Engineer: The target is a DUF4251 domain-containing protein from Flavobacteriaceae: MKTLLKYLPLISLALLIGCSSSQNKKFTAQQLEELDALIEAKSFEFVANWARPLTTSAFNQIATAGLLLPGSTPNNIDLTGNANYFRMVGDSVYAYFPYYGERQMGAVYPGTDNSIHFQGIPDDFSMERNEKGYKFSFTINDRTETYQVNAQWFPSKTGNININSSQRFPIAYSGRIDTFEPKQ

The starting design is a 72-residue minibinder: EEELEESERELREIRENMEFMIENVEFLYGEEDPRHIALERLSREVSESESLEEYRERYDRQVEFYREVLSQ

Structure prediction before any mutation:
């Protein structure tokens, strides 16, 4: 009995290592069912923890000149403290994300509001469900900008959103998805 | 010394960005898609660069290819 107690930390470490290596896509049926319920309710919100802009070599040189917060890199920006969302409510989608990256029109590197913001009923919406979760694809117009959106929702309640536009370089966001209770 | 550290950071960021682009195209279109295969080839060509200037130029071409792929 006493010898077994000496190995408890090693057993715990092995479990942690095992959990990390199980990233190879073995979600349980219950995890998938919970994700199904979340998506089918059509009332959910994604909040990004990270932004991943597509960066040119010129952008990388400027960003690495020493202006990043600890833990942020030019291609992986911590969004802690920055309000953002993607929501689906019924057939409508809503999004607000801070944007980092280059613009097609030769825009000056910003001190200005460059947020991605859209709302409405998306065009060409498609959804695919598989063992890894859900893949959403749609386009949506917001005044003068058309967004092409591709999202992946995992049974772990995490996800990625890729947003492309004719006016800016593509950007991806990663974070969490959960139920959303709209207005009262 | 400061220049050397900045160059090393830049190259690390470029490599991470190339890996991300490849993973994202694989997610969107699948492993066997010609666009994914082409992107992998471009990434190898970037990695074979012999100078920082060549690395940057080839990387920027890969970035442009990736943008075009996502616009489809």
């Amino acid at each position: 009995m006493k010898t077994l107690l000496k190995y408890l930390p090693l057993i715990s470490l092995a479990l942690l290592i095992g959990c990390s290596s199980s990233q190879n896509k073995k979600f349980t049926a219950q995890q998938l069912e919970e994700l199904d319920a979340l998506i089918e309710a059509k009332s959910f919100e994604f909040v990004a923890n990270w932004a991943r802009p597509l960066t040119t070599s010129a952008f990388n040189q400027i960003a690495t000149a020493g202006l990043l917060l600890p833990g942020s890199t030019p291609n992986n920006i911590d969004l802690t403290g920055n309000a953002n969302y993607f929501r689906m409510v019924g057939d409508s989608v809503y999004a607000y994300f801070p944007y980092y990256g280059e613009r097609q029109m030769g825009a000056v590197y910003p001190g200005t509001d460059n947020s991605i913001h859209f709302q409405g009923i998306p065009d060409d919406f498609s959804m695919e469900r598989n063992e890894k979760g859900y893949k959403f694809s749609f386009t949506i117009n917001d005044r003068t900008e058309t967004y092409q959106v591709n999202a992946q929702w995992f049974p772990s309640k995490t996800g990625n959103i890729n947003i492309n536009s004719s006016q800016r370089f593509p950007i991806a966001y990663s974070g969490r998805i959960d139920t959303f209770e709209p207005k009262q | 010394e400061e220049e050397l550290e900045e160059s090393e950071r830049e190259l690390r960021e470029i490599r991470e960005n190339m890996e991300f682009m490849i993973e994202n195209v694989e997610f969107l279109y699948g492993e066997e898609d010609p666009r994914h295969i082409a992107l992998e080839r471009l990434s190898r060509e970037v990695s074979e660069s012999e100078s920082l200037e060549e690395y940057r130029e080839r990387y920027d071409r890969q970035v442009e290819f990736y943008r075009e792929v996502l616009s489809q």

Where do they meet?

Analyst: Binder helix 1 runs from the target's loop at Pro74 and Asn75 across strand residues Arg52, Asn162, Asn150 and Lys135. Helix 3 covers the target's Leu54 to Gln61 stretch and its loop at Phe169 and Pro170. Every structure and outcome here is computed, and none is measured.

Engineer: In helix 1, Glu16 and Leu28 make backbone hydrogen bonds to target Arg52 and Lys135 respectively, and Leu28 rests against target Asn150. Does changing glutamate 16 to glutamine and leucine 28 to glutamate lose affinity?

Analyst: Yes, predicted affinity is lost, and no reliable pose emerges. A charge at 28 may spoil the packing, though the changes are not separated. The starting design remains the template.

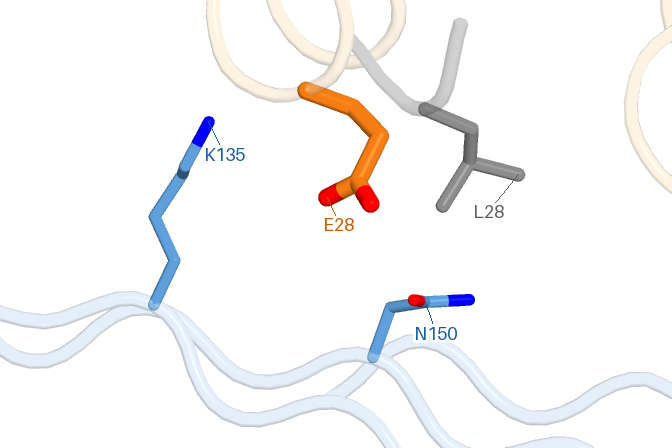
Leucine 28 to glutamate, with the old side chain gray, the new one orange, and target Lys135 and Asn150 blue. In every panel, a dashed line is a polar contact in that particular model; only those that persist from model to model count as bonds in the text.

Engineer: Binder Arg9 has no steady contact, while Leu70 in helix 3 touches target Pro170 and hydrogen-bonds through its backbone to target Asn164. Is binding enhanced by arginine 9 to glutamate with leucine 70 to glutamate?

Analyst: No, predicted binding is diminished, with no dependable placement. Glutamate is probably a poor substitute for leucine against a proline ring.

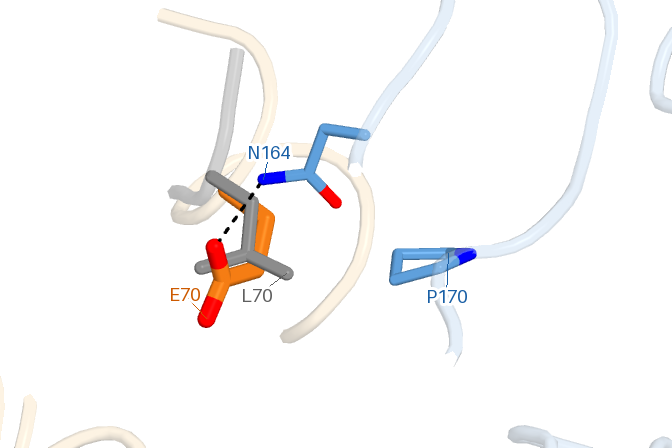
Leucine 70 to glutamate beside target Asn164 and Pro170.

Engineer: Binder Phe20 lies against target Arg52 and Ala172, Phe27 against target Lys135 and Gln152, and Tyr66 against target Leu54. Which way does binding move with phenylalanine 20 to arginine, phenylalanine 27 to glutamate and tyrosine 66 to phenylalanine?

Analyst: Sharply downward in the prediction, and the pose is uncertain. Lost aromatic packing may contribute, but no single change can be blamed.

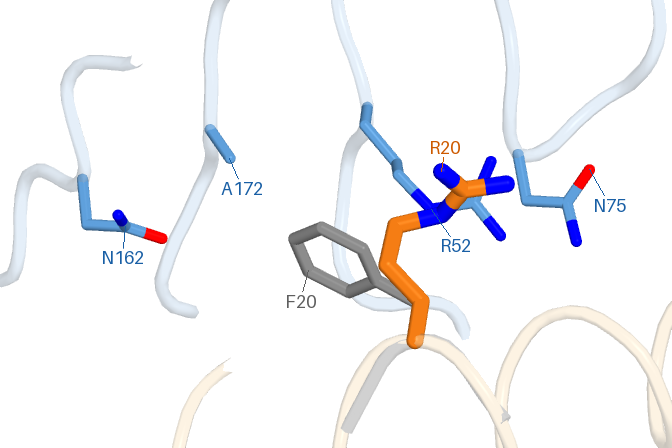
Phenylalanine 20 to arginine, overlaid on the template's pose near target Arg52 and Ala172.

Engineer: In helix 3, Arg56 contacts target Ser57 and hydrogen-bonds to target Gln61, while Ser71 grazes target Gln148 and Asn164. Is arginine 56 to tyrosine with serine 71 to glutamate an upgrade?

Analyst: No, a large predicted downgrade, without a clear binding mode. A rigid ring may be unable to reproduce arginine's long reach to target Gln61.

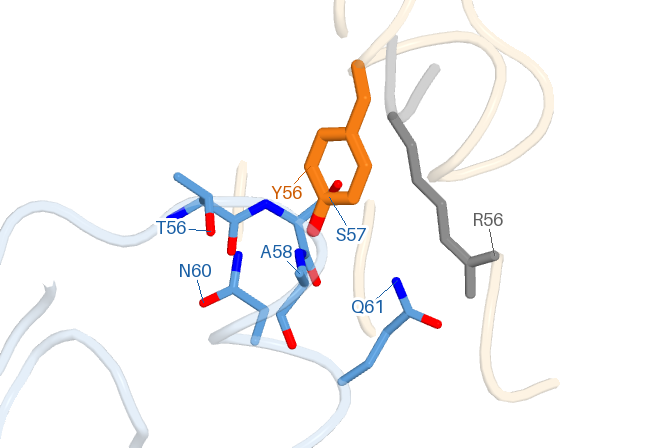
Arginine 56 to tyrosine, overlaid on the template's pose near target Ser57 and Gln61.

Engineer: Binder Asn24 hydrogen-bonds to target Asn162, and Asp60 to the side chain and backbone of target Ser57. Binder Arg58 has no lasting contact. Does the variant with asparagine 24 to arginine, arginine 58 to lysine and aspartate 60 to glutamate lose affinity?

Analyst: Yes, much of the predicted affinity goes, leaving no convincing pose. Both contacting side chains lengthen, which could upset closely spaced hydrogen bonds.

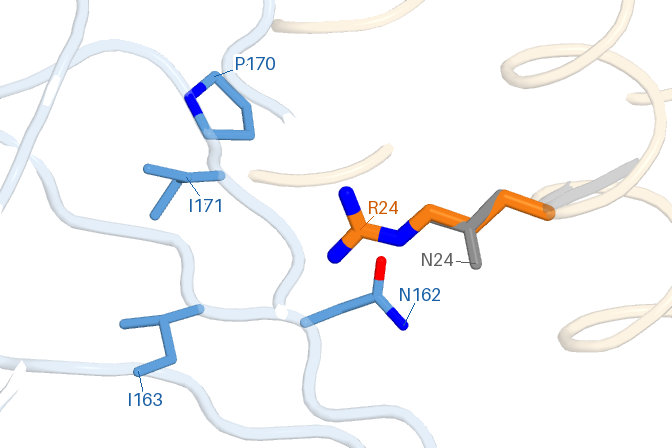
Asparagine 24 to arginine, overlaid on the template's pose near target Asn162 and Pro170.

Engineer: Back in helix 1, Arg9 lacks a steady partner and Phe20 meets target Arg52 and Ala172. Is binding enhanced by arginine 9 to glutamate with phenylalanine 20 to arginine?

Analyst: Yes, predicted binding is enhanced, and both changes enter the template. Glu9 touches target Thr64. Arg20 lies against target Arg52 despite their like charges and hydrogen-bonds to the backbone of target Asn75, which may offset the repulsion.

Elsewhere, binder Asn17 gains contact with target Leu54, and binder Tyr66 with target Pro170. Binder Arg67 leaves target Leu54, and the backbone bonds from binder Glu16 and Leu70 disappear. Neither change earns sole credit, but their earlier failures now point toward the changes that accompanied them.

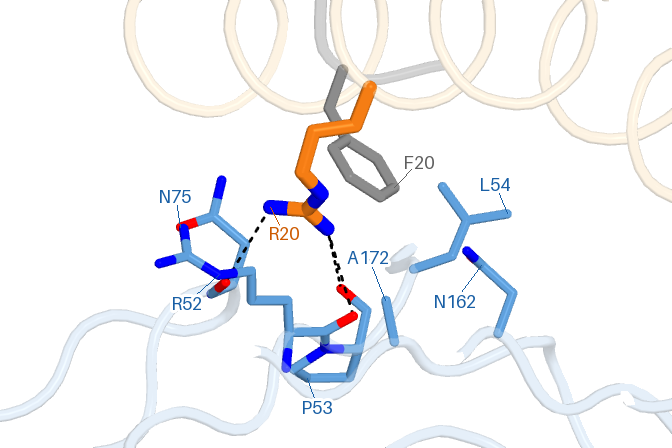
Phenylalanine 20 to arginine beside target Arg52, Asn75 and Ala172.

Engineer: In helix 1, Ile14 just brushes target Asn60, and Met21 sits against target Leu54. Which way does binding move with isoleucine 14 to tyrosine and methionine 21 to tyrosine?

Analyst: Downward: modelled binding deteriorates. Tyr14 reaches target Ser57 and Asn60, and Tyr21 keeps target Leu54. Other contacts form too, but binder Asn17 and Tyr66 lose their newly gained packing. The larger rings may shift the helices, so added contacts need not mean a better fit.

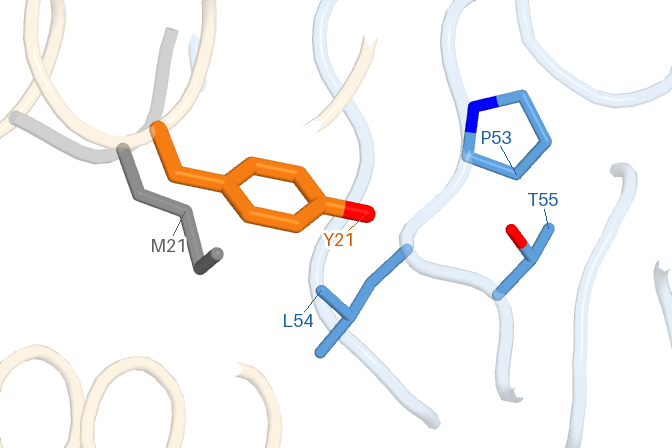
Methionine 21 to tyrosine beside target Pro53, Leu54 and Thr55.

Engineer: Binder Arg20 engages target Arg52 and Asn75, while Ser71 skims target Gln148 and Asn164. Is arginine 20 to isoleucine with serine 71 to glutamine an upgrade?

Analyst: No, a steep computed downgrade, with the placement unresolved. Isoleucine's side chain cannot donate a hydrogen bond to target Asn75, which is one plausible cost.

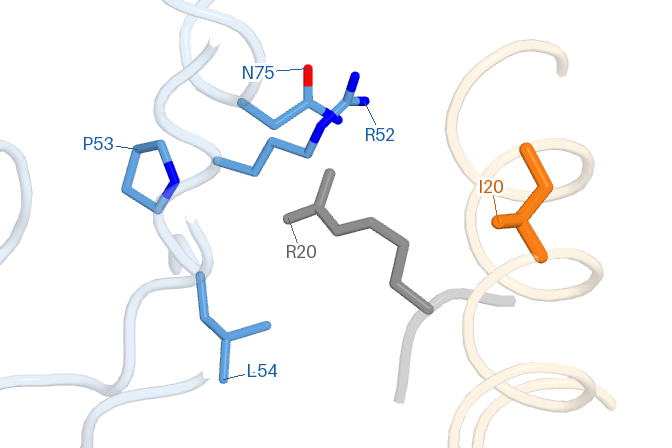
Arginine 20 to isoleucine, overlaid on the template's pose near target Arg52 and Asn75.

Engineer: Binder Asn24 bonds to target Asn162. Binder Phe27 and Leu28 make backbone bonds to target Lys135 and cover target Gln152 and Asn150 respectively. Does changing asparagine 24 to leucine, phenylalanine 27 to threonine and leucine 28 to methionine lose affinity?

Analyst: Yes, predicted affinity falls heavily, and no pose is trustworthy. Threonine may be too small to replace the ring across these strands, though the changes are confounded.

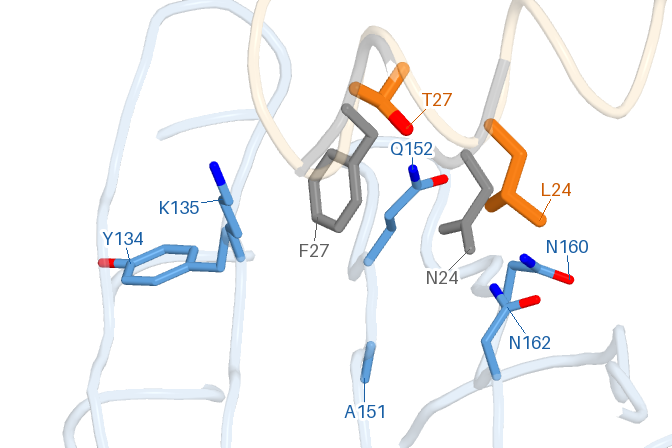
Phenylalanine 27 to threonine and asparagine 24 to leucine, overlaid on the template's pose near target Lys135, Gln152 and Asn162.

Engineer: Binder Arg20 meets target Arg52 and Asn75, and Leu28 meets target Lys135 and Asn150. Is binding enhanced by arginine 20 to methionine with leucine 28 to glutamate?

Analyst: No, it is greatly diminished in the prediction, with no settled pose. Methionine lacks arginine's hydrogen-bond donors, and glutamate at 28 again accompanies a loss. Either could matter.

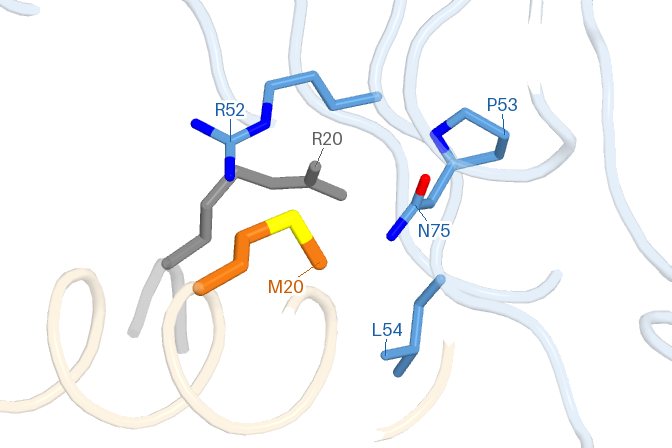
Arginine 20 to methionine beside target Arg52 and Asn75.

Engineer: Asn17 in helix 1 touches target Leu54 and hydrogen-bonds to target Thr55 and Asn75. Binder Ser71 hardly reaches the target. Which way does binding move with asparagine 17 to methionine and serine 71 to arginine?

Analyst: Far downward, as modelled, and the pose is in doubt. Asparagine's short amide bridges target loops, a role methionine probably cannot fill.

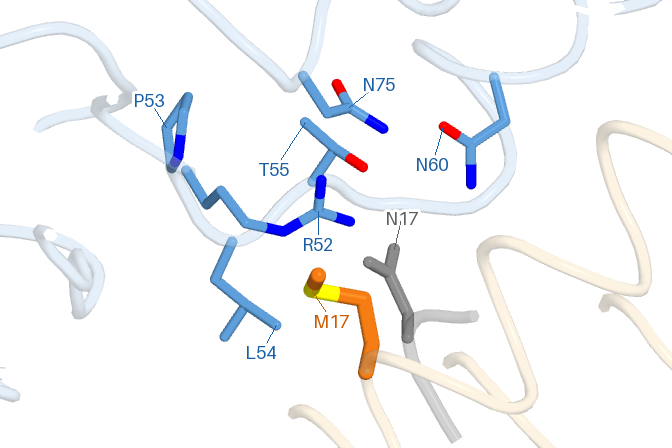
Asparagine 17 to methionine beside target Leu54, Thr55 and Asn75.

Engineer: Glu13 in helix 1 lies against target Pro74 and Asn75, with a backbone bond to the latter. Binder Asn24 bonds to target Asn162, and Leu28 meets target Lys135 and Asn150. Is glutamate 13 to isoleucine with asparagine 24 to leucine and leucine 28 to methionine an upgrade?

Analyst: Yes, a large predicted upgrade, and all three join the template. Ile13 nestles against target Asn60, Pro74 and Asn75, Leu24 against target Asn162, and Met28 against target Asn150. The old hydrogen bonds at these positions go, while binder Arg67 gains one to target Gln104.

Nonpolar side chains may fit these surfaces while costing less to pull out of water, although no change is isolated. Leu24 and Met28 also appear in the failed variant with threonine at 27, which casts more suspicion on that threonine.

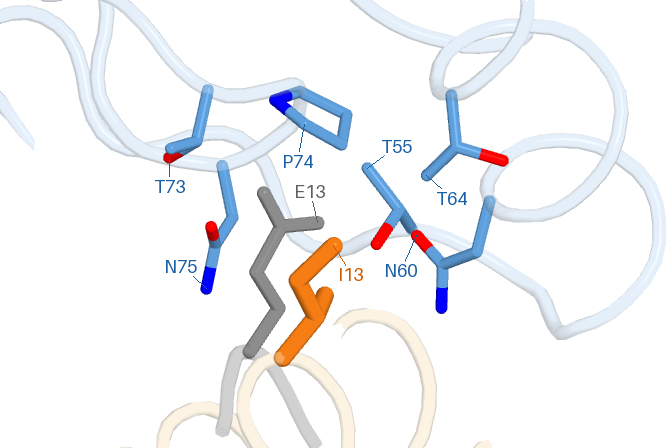
Glutamate 13 to isoleucine beside target Asn60, Pro74 and Asn75.

Engineer: Binder Phe27 now covers target Lys135, Ala151 and Gln152. Glu6 in a binder loop and Gln62 in helix 3 have no stable contacts. Does changing glutamate 6 to arginine, phenylalanine 27 to threonine and glutamine 62 to methionine lose affinity?

Analyst: Yes, a severe loss is predicted, with no reliable docking. Removing the ring is the likeliest cause, since only that position steadily contacts the target.

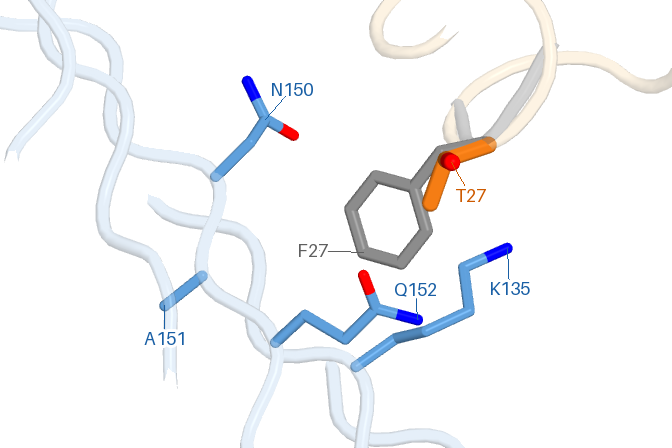
Phenylalanine 27 to threonine, overlaid on the template's pose near target Lys135, Ala151 and Gln152.

Engineer: Binder Arg20 lies on target Arg52 and now bonds to target Asn75 and Asn76. Val63 in helix 3 touches target Leu54 and Phe169. Is binding enhanced by arginine 20 to isoleucine with valine 63 to serine?

Analyst: No, computed binding is much diminished, and the arrangement is unclear. The variant removes hydrogen-bond donors from a polar site and puts a hydroxyl at a hydrophobic one, so both changes may hurt.

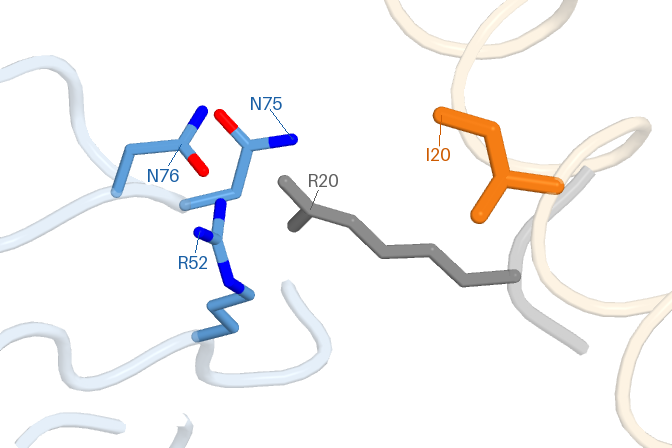
Arginine 20 to isoleucine, overlaid on the template's pose near target Arg52, Asn75 and Asn76.

Engineer: Binder Glu6 and Tyr55 have no regular target partners, whereas Phe27 spans target Lys135, Ala151 and Gln152. Which way does binding move with glutamate 6 to arginine, phenylalanine 27 to threonine and tyrosine 55 to arginine?

Analyst: Strongly downward in the prediction, again without a credible pose. Every variant replacing Phe27 fares badly, suggesting that the ring matters, though it is never changed alone.

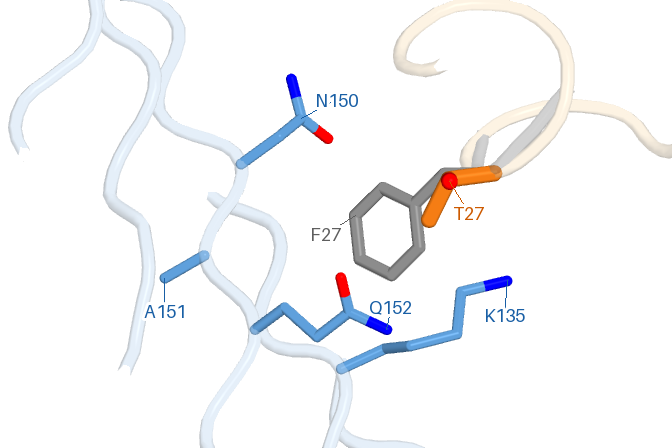
Phenylalanine 27 to threonine, overlaid on the template's pose near target Lys135, Asn150 and Gln152.

Engineer: In helix 3, Tyr59 hydrogen-bonds to the backbone of target Thr55 and touches target Thr56, while Val63 meets target Leu54 and Phe169. Is tyrosine 59 to glutamine with valine 63 to leucine an upgrade?

Analyst: No, a major predicted downgrade, with no well-defined pose. Glutamine may miss tyrosine's reach and packing, or leucine may crowd the space that valine fits.

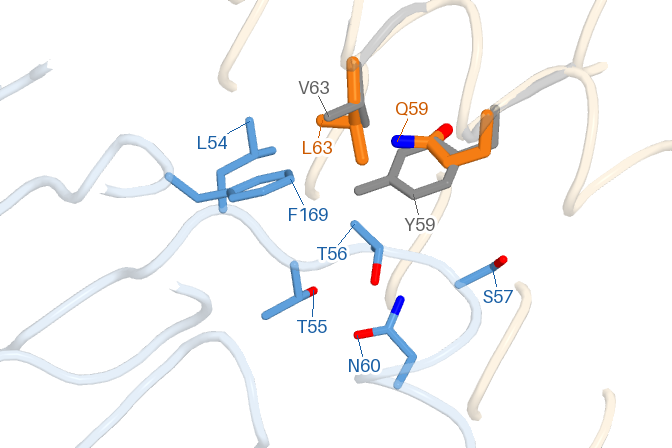
Valine 63 to leucine and tyrosine 59 to glutamine, overlaid on the template's pose near target Leu54, Thr55, Thr56 and Phe169.

Engineer: Which design comes out best?

Analyst: The template carrying Glu9, Ile13, Arg20, Leu24 and Met28 is predicted to bind far better than the start, with a confidently modelled interface. Its sequence is: EEELEESEEELRIIRENMERMIELVEFMYGEEDPRHIALERLSREVSESESLEEYRERYDRQVEFYREVLSQ

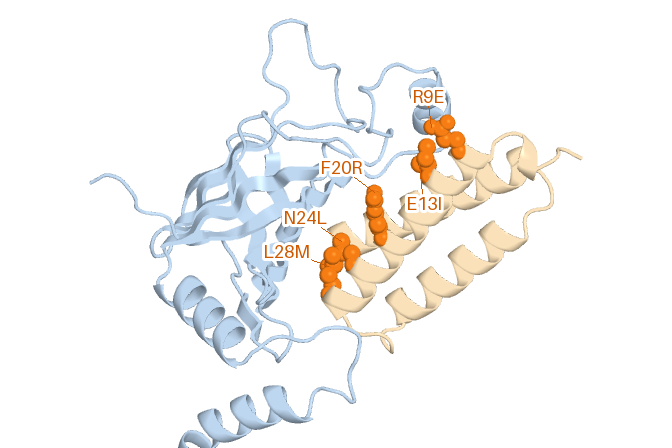
The final complex, with the target pale blue, the binder pale orange, and side chains that differ from the start as orange spheres.

Engineer: What does this target want from a binder?

Analyst: On helix 1, the predictions favor hydrogen bonding flanked by nonpolar packing. Binder Glu16, Asn17 and Arg20 supply polar groups to the target loops at Thr55, Asn75 and Asn76. Around them, binder Ile13 meets target Pro74, binder Met21 meets target Leu54, and binder Leu24, aromatic Phe27 and Met28 cover the strands.

On helix 3, they favor keeping Arg56, Tyr59 and Asp60 for hydrogen bonds to target Gln61, Thr55 and Ser57. Compact Val63, together with binder Tyr66, Arg67 and Leu70, covers the hydrophobic patch of target Leu54, Phe169 and Pro170.

They disfavor glutamate at binder positions 28 and 70, small or charged replacements at 27, aliphatic replacements at 17 and 20, and paired tyrosines at 14 and 21. Every variant combines changes, so each of these preferences remains an inference.